Fitting a nanobody to the surface of Tudor domain-containing protein 7

The target is Tudor domain-containing protein 7, and the binder is a nanobody of 118 residues, numbered sequentially along its chain. Every structure and every outcome below is computed, not measured, so read each effect on binding as a forecast from a model.

Target sequence: ENLYFQGMLEGDLVSKMLRAVLQSHKNGVALPRLQGEYRSLTGDWIPFKQLGFPTLEAYLRSVPAVVRIETSRSGEITCYAMACTETAR

Starting nanobody: QVQLVQSGGGLVQAGGSLRLSCAASVRDYIILVMGWYRQAPGKQRELVADIFIFGSTKYADSGKGRFTISRDNAKNTVYLQMNRLKPEDTAVYYCHARLFGDGIITAWGQGTQVTVSS

A model of the two together, with the target as the first chain:
Amino acid sequence: ENLYFQGMLEGDLVSKMLRAVLQSHKNGVALPRLQGEYRSLTGDWIPFKQLGFPTLEAYLRSVPAVVRIETSRSGEITCYAMACTETAR
Amino acid sequence: QVQLVQSGGGLVQAGGSLRLSCAASVRDYIILVMGWYRQAPGKQRELVADIFIFGSTKYADSGKGRFTISRDNAKNTVYLQMNRLKPEDTAVYYCHARLFGDGIITAWGQGTQVTVSS
């Protein structure tokens, strides 16, 4: 039940799914909308508590290779895909 | 490289059962969703059932309670068990998958005819 893909840790798979969501939204994803977009793609919520984080934002800040977070002057948080370090697209 | 190979299907009397199978042969892709669509003559292709990467399922109302989607993770194979079949279930059934690699793509199986006679 746990793994659709053998040999991949749950956290690694979540990070890849997060990358897939963000790459599909080049103009960014507002933090309140991120779980909805993730669920639309994967059928499930981002499991940040199971991954050891008290909040979704804490998890996102732990994976800076995957997500870049921008905060506006009004406090609105937008998430973007990090550029691939191997290719400059 | 992605290939979906379907098996099962055929002719069955109303009230009968069939089990469809779809095996995915994939390299360098993560399978996000696998499932089944169907298309009857003169109608648009419609969802039957999906199973998502972490095991969540979704069913169309037309087969709810009669159809069950399941998965063998070791074989990247999904099954659609169809019970209490009705003539209205007659259609070509297509396996589909949504996959993630260098983007998101959709793959389709070749289709299999299911015919339910009264």

The starting design sits over a patch made of target helix residues such as Leu13, Lys16, Met17, Ala20 and Leu41, and the neighbouring loops. Its first binding loop (CDR1) places Ile30 against the target's Phe5, Leu13, Lys16 and Met17, Ile31 against Tyr4, and Leu32 against Met17 and Leu41. In CDR2, Phe52 covers the target's Thr42 and Gly43, Ile53 rests on Leu13 and Thr42, Phe54 meets Leu13, Thr42 and Asp44, and Ser56 hydrogen-bonds to Asp44 and to the backbone of Gly43. In CDR3, Phe100 lies on Lys16 and Ala20, and Ile104 on Leu41. The framework residues Arg71 and Asn73 also touch Tyr4. This design is the first baseline; a candidate replaces it only if it is predicted to bind better.

The first candidate makes one replacement, Phe52→Asn, at the CDR2 position lying against the target's Thr42 and Gly43. When Asn enters the baseline, binding is predicted to decline, so the baseline stays. The model gives no reliable placement for the new side chain. A likely reason is that small, polar Asn cannot replace the broad aromatic surface of Phe.

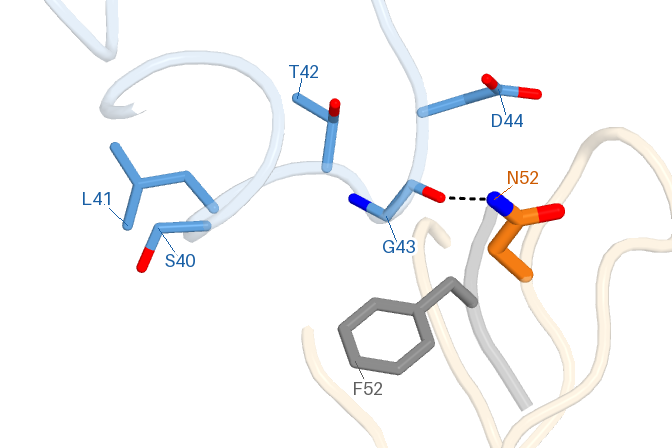
Phe52→Asn in close-up, with the old side chain in gray, the new one in orange and the target's Ser40, Leu41, Thr42, Gly43 and Asp44 in blue. Here and below, any dashes link polar atoms that lie close in one sampled model; the text follows the consensus of the predictions, so the two can differ.

The next candidate combines Phe52→Gln, Ile53→Trp and Ile104→Met. The old residues touch the target's Thr42 and Gly43, Leu13 and Thr42, and Leu41, respectively. The triple variant's engagement with the target likely fades, and the baseline is kept. No dependable pose emerges, so the three effects cannot be separated; losing the aromatic ring at 52 may contribute.

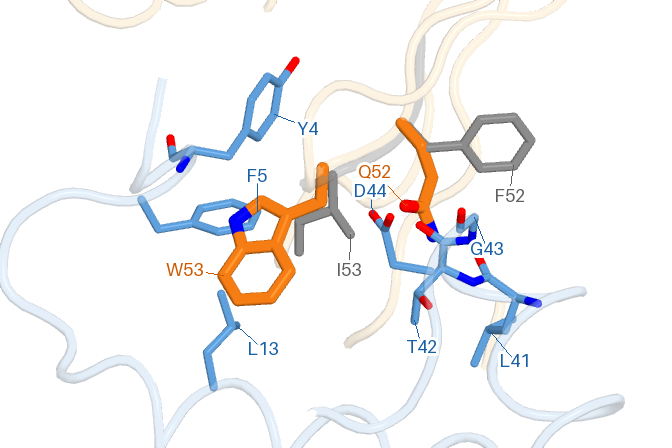
Phe52→Gln and Ile53→Trp, laid onto the earlier design's pose, near the target's Phe5, Leu13, Leu41, Thr42 and Gly43.

Position 52 comes up again, alone, as Phe52→His, facing the same Thr42 and Gly43. If this replacement is made, binding is likely to be poorer, and the baseline does not change. The new contacts are too uncertain to read. His keeps a ring, but a smaller and more polar one than Phe, which may suit this spot less well.

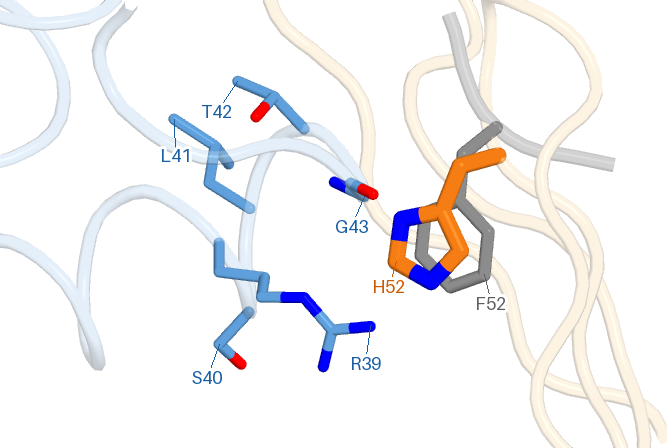
Phe52→His beside the target's Arg39, Ser40, Leu41, Thr42 and Gly43.

Three replacements arrive together in the following candidate: Phe52→Tyr, Ser56→Tyr and Phe100→Leu. Phe52 covers Thr42 and Gly43, Ser56 hydrogen-bonds to Asp44 and the Gly43 backbone, and Phe100 rests on Lys16 and Ala20. The way I see it, the trio is a predicted gain for binding, and it becomes the baseline. Tyr52 keeps both of its predecessor's contacts, Tyr56 trades hydrogen bonds for packing on Gly43, and Leu100 adds Met17 to its neighbours. The whole pose shifts, bringing Ile30 to Met8 and Phe54 to Phe5. Credit belongs to the set, not to any one member.

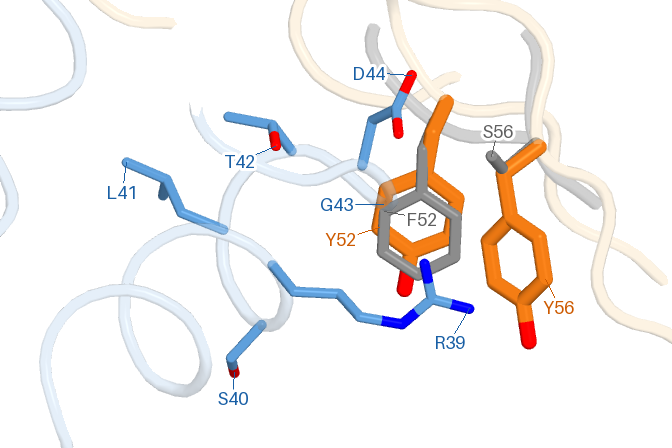
Phe52→Tyr and Ser56→Tyr near the target's Leu41, Thr42, Gly43 and Asp44.

From this new baseline, a candidate makes Ile31→Trp, Tyr52→Asp and Tyr56→Gln. Ile31 now packs on the target's Gln6 and hydrogen-bonds to it through its own backbone; Tyr52 covers Thr42 and Gly43, and Tyr56 touches Gly43. When all three enter the baseline, binding is predicted to decline sharply, so they are dropped. No trustworthy pose remains. Asp52 would bring a negative charge near the target's Asp44, a plausible but unisolated problem.

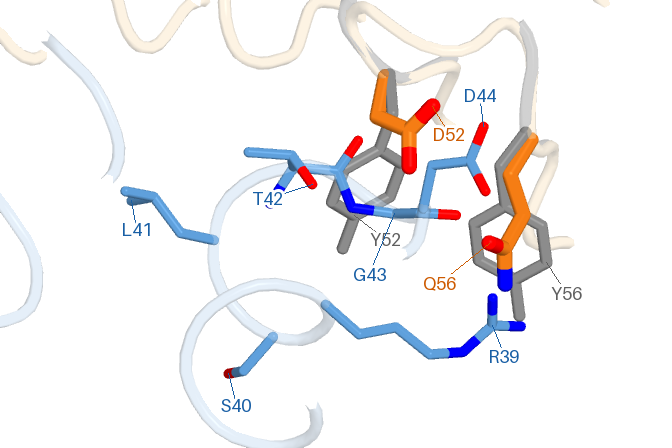
Tyr52→Asp and Tyr56→Gln, laid onto the earlier design's pose, near the target's Thr42, Gly43 and Asp44.

Now a single replacement in CDR1, Leu32→Ile, where Leu32 packs on the target's Met17 and Leu41. The Ile variant's engagement with the target likely intensifies, and by a large margin; it becomes the baseline. Ile32 still reaches Leu41 but no longer shows the Met17 contact. The two side chains are equally greasy and similar in size, so the contact list does not explain the gain.

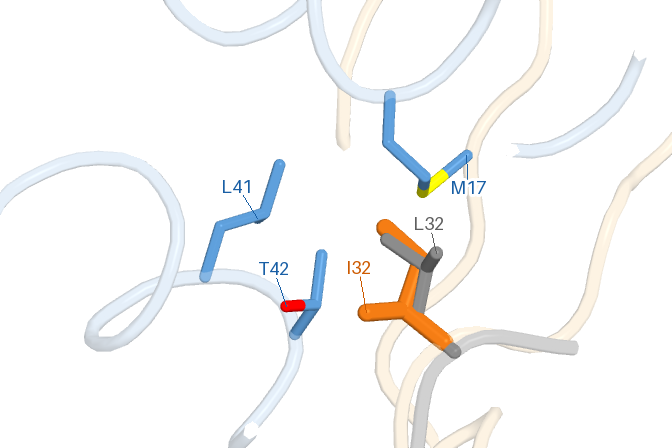
Leu32→Ile near the target's Met17, Leu41 and Thr42.

Next come Tyr29→Leu, Ile31→Arg and Gly103→Thr. Tyr29 only grazes the target's Gln6, Ile31 hydrogen-bonds to Gln6 through its backbone, and Gly103 has no steady contact. If the three are made together, binding is likely to be much poorer, and the baseline stands. Without a reliable pose, the contacts cannot show which replacement does the damage.

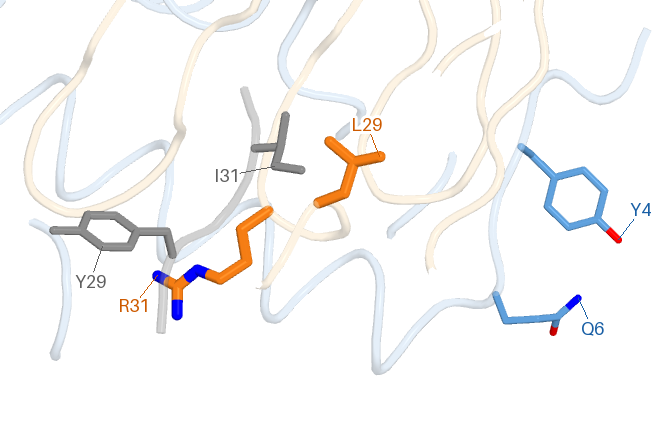
Tyr29→Leu and Ile31→Arg near the target's Tyr4 and Gln6.

Another candidate joins Tyr52→Asn, Phe54→Tyr and Tyr56→Ile. Tyr52 packs on Leu41, Thr42 and Gly43; Phe54 on Leu13, Thr42 and Asp44; Tyr56 on Gly43. The way I see it, this set is a predicted loss for binding, and it is not adopted. Asn52 hydrogen-bonds to the backbones of Thr42 and Gly43, and Tyr54 to Glu10, while Ile56 moves to Asp44. Yet Ile30 loses Lys16 and Met17, and Ile32 loses Leu41. The new polar contacts may not repay that lost greasy packing.

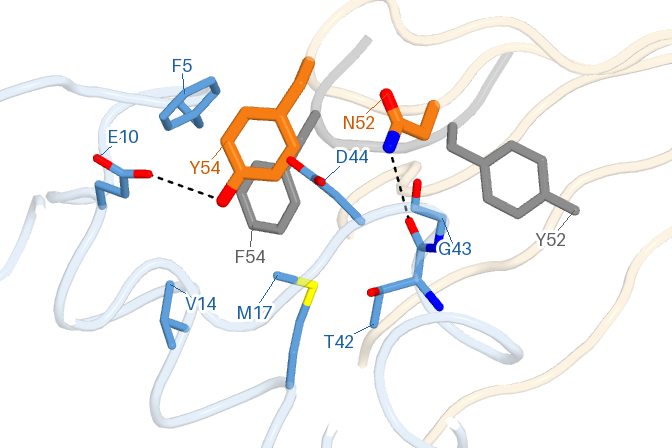
Tyr52→Asn and Phe54→Tyr near the target's Phe5, Glu10, Met17, Thr42 and Gly43.

The candidate after that carries Ile31→Arg, Tyr56→Ser and Arg98→Leu. In the baseline, Ile31 makes its backbone hydrogen bond to Gln6, Tyr56 packs on Gly43, and Arg98 has no steady contact. When the three enter, predicted binding holds about steady, so the baseline is unchanged. Ser56 gains hydrogen bonds to Asp44 and the Gly43 backbone, but Arg31 loses Gln6 and Ile30 loses Lys16. Gains and losses may roughly cancel.

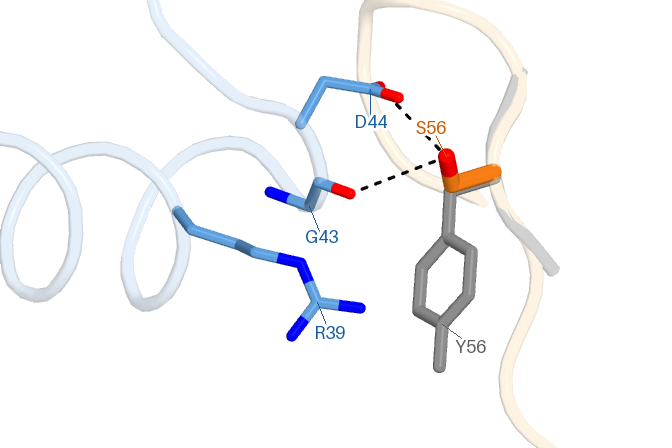
Tyr56→Ser near the target's Arg39, Gly43 and Asp44.

Two of those replacements return in Ile31→Arg, Tyr56→Ser and Ile104→Val, with Arg98 left in place. The old contacts at 31 and 56 are as just described, and Ile104 only brushes Leu41. This variant's engagement with the target likely intensifies, and it becomes the baseline. Arg31 keeps the backbone hydrogen bond to Gln6 and packs on it, Ser56 hydrogen-bonds to Asp44 and the Gly43 backbone, and Val104 grazes Ala20 and Leu41. Arg98 also gains a hydrogen bond to the backbone of Leu41. Set against the previous candidate, keeping Arg98, adding Val104, or both may matter.

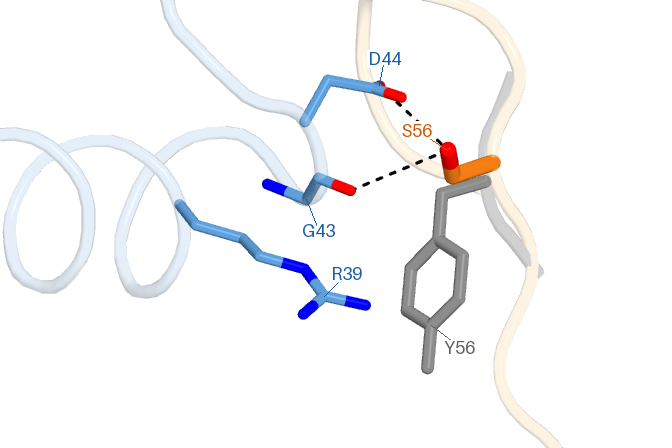
Tyr56→Ser, in the candidate that also carries Ile104→Val, near the target's Arg39, Gly43 and Asp44.

The next trio is Ile30→His, Phe54→Val and Leu100→Trp. Ile30 packs on Met8, Leu13, Lys16 and Met17; Phe54 on Phe5, Leu13, Thr42 and Asp44; Leu100 on Lys16, Met17 and Ala20. If these are made, binding is likely to be much poorer, and the baseline stays. No confident contacts survive. The trio alters size or polarity at three well-packed places, so blame cannot be assigned.

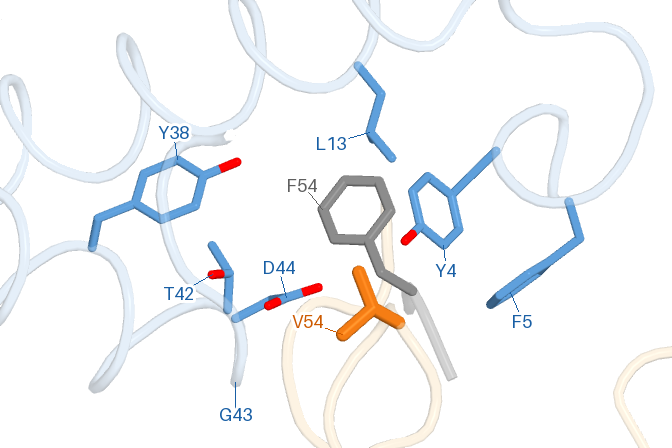
Phe54→Val near the target's Phe5, Leu13, Thr42, Gly43 and Asp44.

A cleaner test follows: Tyr52→Phe alone, removing just the hydroxyl from a ring that packs on Thr42 and Gly43. The way I see it, this is a large predicted loss for binding, and Tyr52 remains. Phe52 keeps both contacts, but Arg31 loses Gln6 and Ile30 loses Lys16. The polar hydroxyl seems to matter, though no direct hydrogen bond accounts for it.

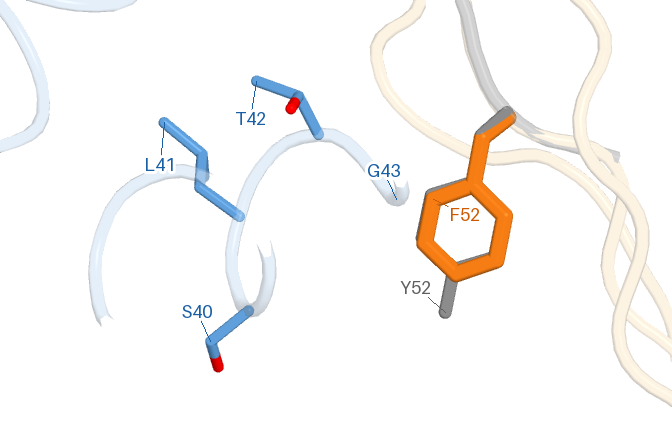
Tyr52→Phe near the target's Ser40, Leu41, Thr42 and Gly43.

Then come Arg31→Leu, Tyr52→His and Leu100→Tyr, replacing residues that touch Gln6, then Thr42 and Gly43, then Lys16, Met17 and Ala20. When they enter together, binding is predicted to decline sharply, and the baseline holds. Leu31 keeps its backbone hydrogen bond but not its packing; His52 hydrogen-bonds to the Thr42 backbone; Tyr100 gains a hydrogen bond to Gln23 but loses Lys16. These contacts look respectable and do not explain so large a drop.

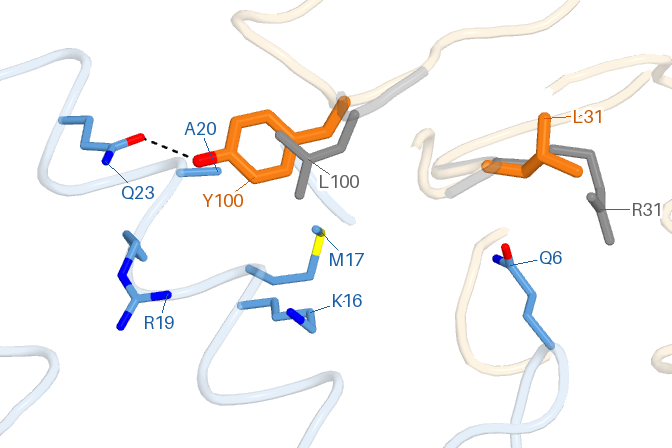
Arg31→Leu and Leu100→Tyr near the target's Gln6, Lys16, Met17, Ala20 and Gln23.

Another set is Ile53→His, Ser56→Lys and Arg98→Ala. Ile53 packs on Leu13 and Thr42, Ser56 hydrogen-bonds to Asp44 and the Gly43 backbone, and Arg98 hydrogen-bonds to the backbones of Ser40 and Leu41. The variant's engagement likely fades badly, so it is set aside. Its pose is unreliable. Ala98 cannot make Arg's side-chain hydrogen bonds, which may be part of the loss.

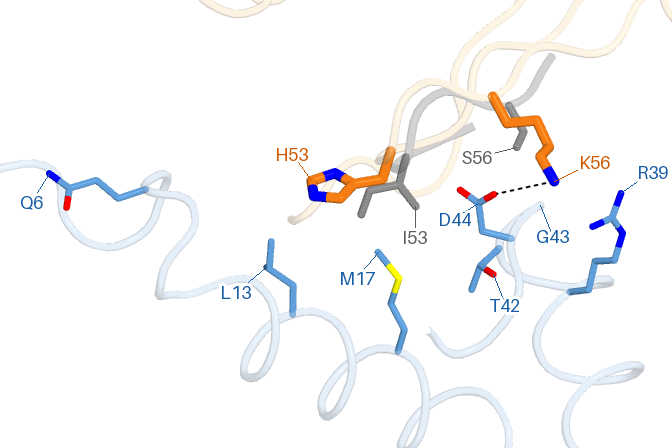
Ile53→His and Ser56→Lys near the target's Leu13, Thr42, Gly43 and Asp44.

Ile30→Leu, Gly55→Tyr and Ser56→Ala form the next candidate. Ile30 packs on Met8, Leu13, Lys16 and Met17, Gly55 barely reaches Asp44, and Ser56 holds its hydrogen bonds to Gly43 and Asp44. If the three are made, binding is likely to be much poorer, and the baseline is retained. The model offers no firm pose. Ala56 has no hydroxyl for those hydrogen bonds, one possible contributor.

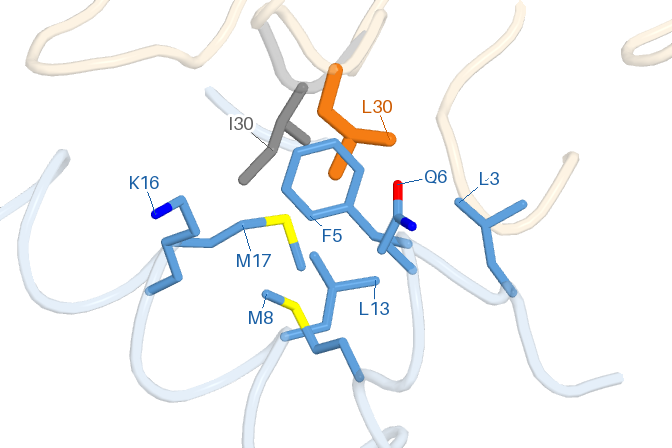
Ile30→Leu near the target's Phe5, Met8, Leu13, Lys16 and Met17.

Gly103→Thr now appears alone, at a CDR3 position with no steady target contact. The way I see it, it is a large predicted loss for binding, and Gly103 stays. Thr103 touches nothing steadily either, and the only listed change is Ile30 losing Lys16. That is too little to explain the size of the drop.

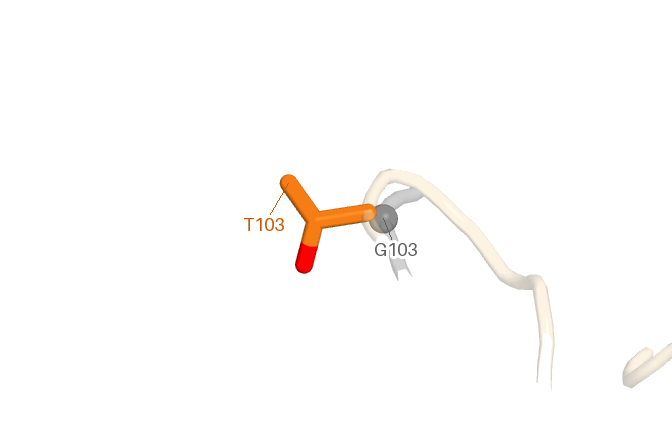
Gly103→Thr, with no target residue close enough to be drawn.

Arg98→Leu is also tested alone, where Arg98 hydrogen-bonds to the backbones of Ser40 and Leu41. When Leu enters the baseline, binding is predicted to decline sharply, and Arg98 is kept. Leu98 just skims Leu41, while Arg31 loses Gln6 and Ile30 loses Lys16. Leu's side chain cannot hydrogen-bond, a likely reason for the loss.

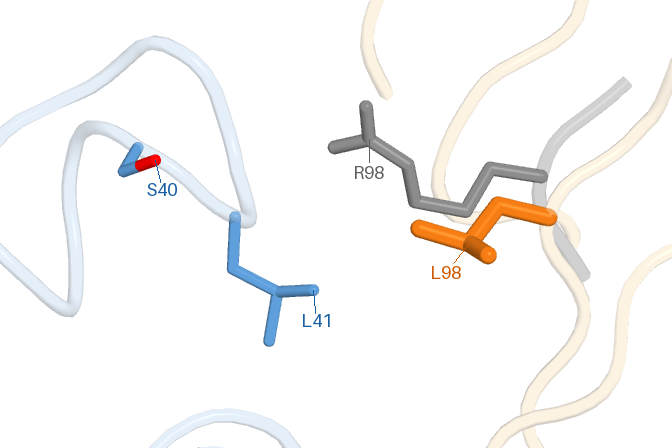
Arg98→Leu near the target's Ser40 and Leu41.

The following candidate has Tyr29→Asp, Phe54→Tyr and Leu100→Tyr. Tyr29 grazes Gln6, Phe54 packs on Phe5, Leu13, Thr42 and Asp44, and Leu100 on Lys16, Met17 and Ala20. The variant's engagement likely fades greatly, leaving the baseline in place. The pose shifts: Tyr54 packs on Leu13 and Met17, and Tyr100 moves to Leu41 and the Ser40 backbone. Ile30 loses Leu13, Lys16 and Met17, so lost greasy packing probably contributes.

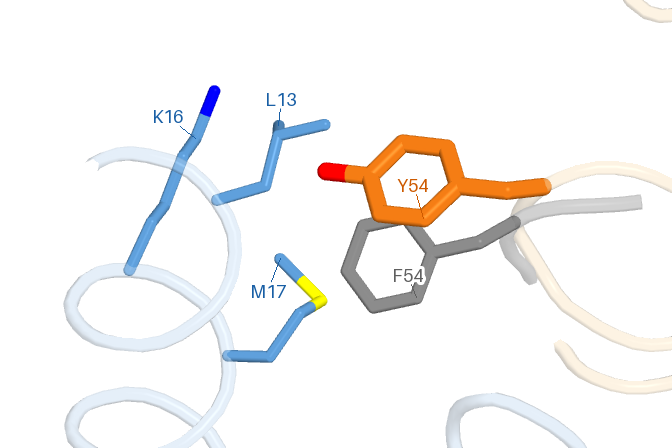
Phe54→Tyr near the target's Leu13, Lys16 and Met17, with the old binder laid onto the new pose.

The last candidate makes Ile30→Arg, Ile32→Trp and Phe54→Tyr. Ile30 packs on Met8, Leu13, Lys16 and Met17, Ile32 on Met17 and Leu41, and Phe54 on Phe5, Leu13, Thr42 and Asp44. If all three are made, binding is likely to be much poorer, and the baseline survives. No dependable pose results. Arg30 would put a positive charge near the target's Lys16, a plausible source of trouble.

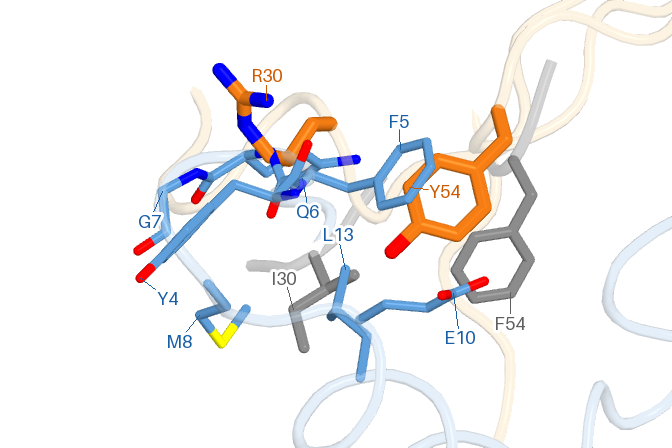
Ile30→Arg and Phe54→Tyr, laid onto the earlier design's pose, near the target's Phe5, Gln6, Met8, Glu10 and Leu13.

The overall best is therefore the candidate that brought in Arg31, Ser56 and Val104, on top of Tyr52, Leu100 and Ile32. It is predicted to bind far better than the start.

Final nanobody: QVQLVQSGGGLVQAGGSLRLSCAASVRDYIRIVMGWYRQAPGKQRELVADIYIFGSTKYADSGKGRFTISRDNAKNTVYLQMNRLKPEDTAVYYCHARLLGDGVITAWGQGTQVTVSS

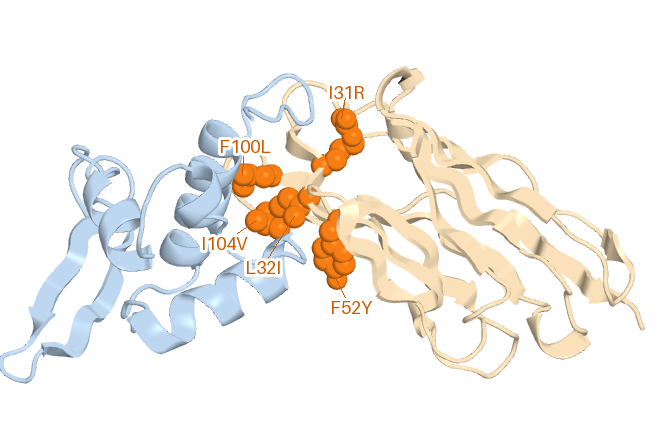
The whole final complex, with the target in pale blue, the binder in pale orange and the side chains that differ from the start as orange spheres.

What does this target want from a binder? The predictions favor a greasy centre with polar contacts around it. At the centre, Ile30, Ile53, Phe54 and Leu100 cover the target's Leu13, Lys16, Met17 and Thr42 region, and every candidate that altered 30, 53 or 54 fared worse. Those changes always came in groups, so keeping these residues is prudent rather than proven. Leu100 arrived in a winning group, while Tyr and Trp there appeared only in losing ones.

The firmest lessons come from single replacements. Position 32 favors Ile over Leu, for reasons the contacts do not reveal. Position 52 favors Tyr over Phe; Asn and His also lost to Phe when tested alone. Position 98 wants Arg, whose side chain reaches the backbones of Ser40 and Leu41. Gly103 is best left alone, even though it touches nothing.

Other lessons are softer. Ser56 suits Gly43 and Asp44 in the final design, although Tyr56 also appeared in a winning group. Arg31 works there beside Gln6, but its record in other groups is mixed, and Val104 was never isolated. What the predictions warn against is trading the greasy contacts for charged or polar ones, taking the hydroxyl off Tyr52, and removing Arg98.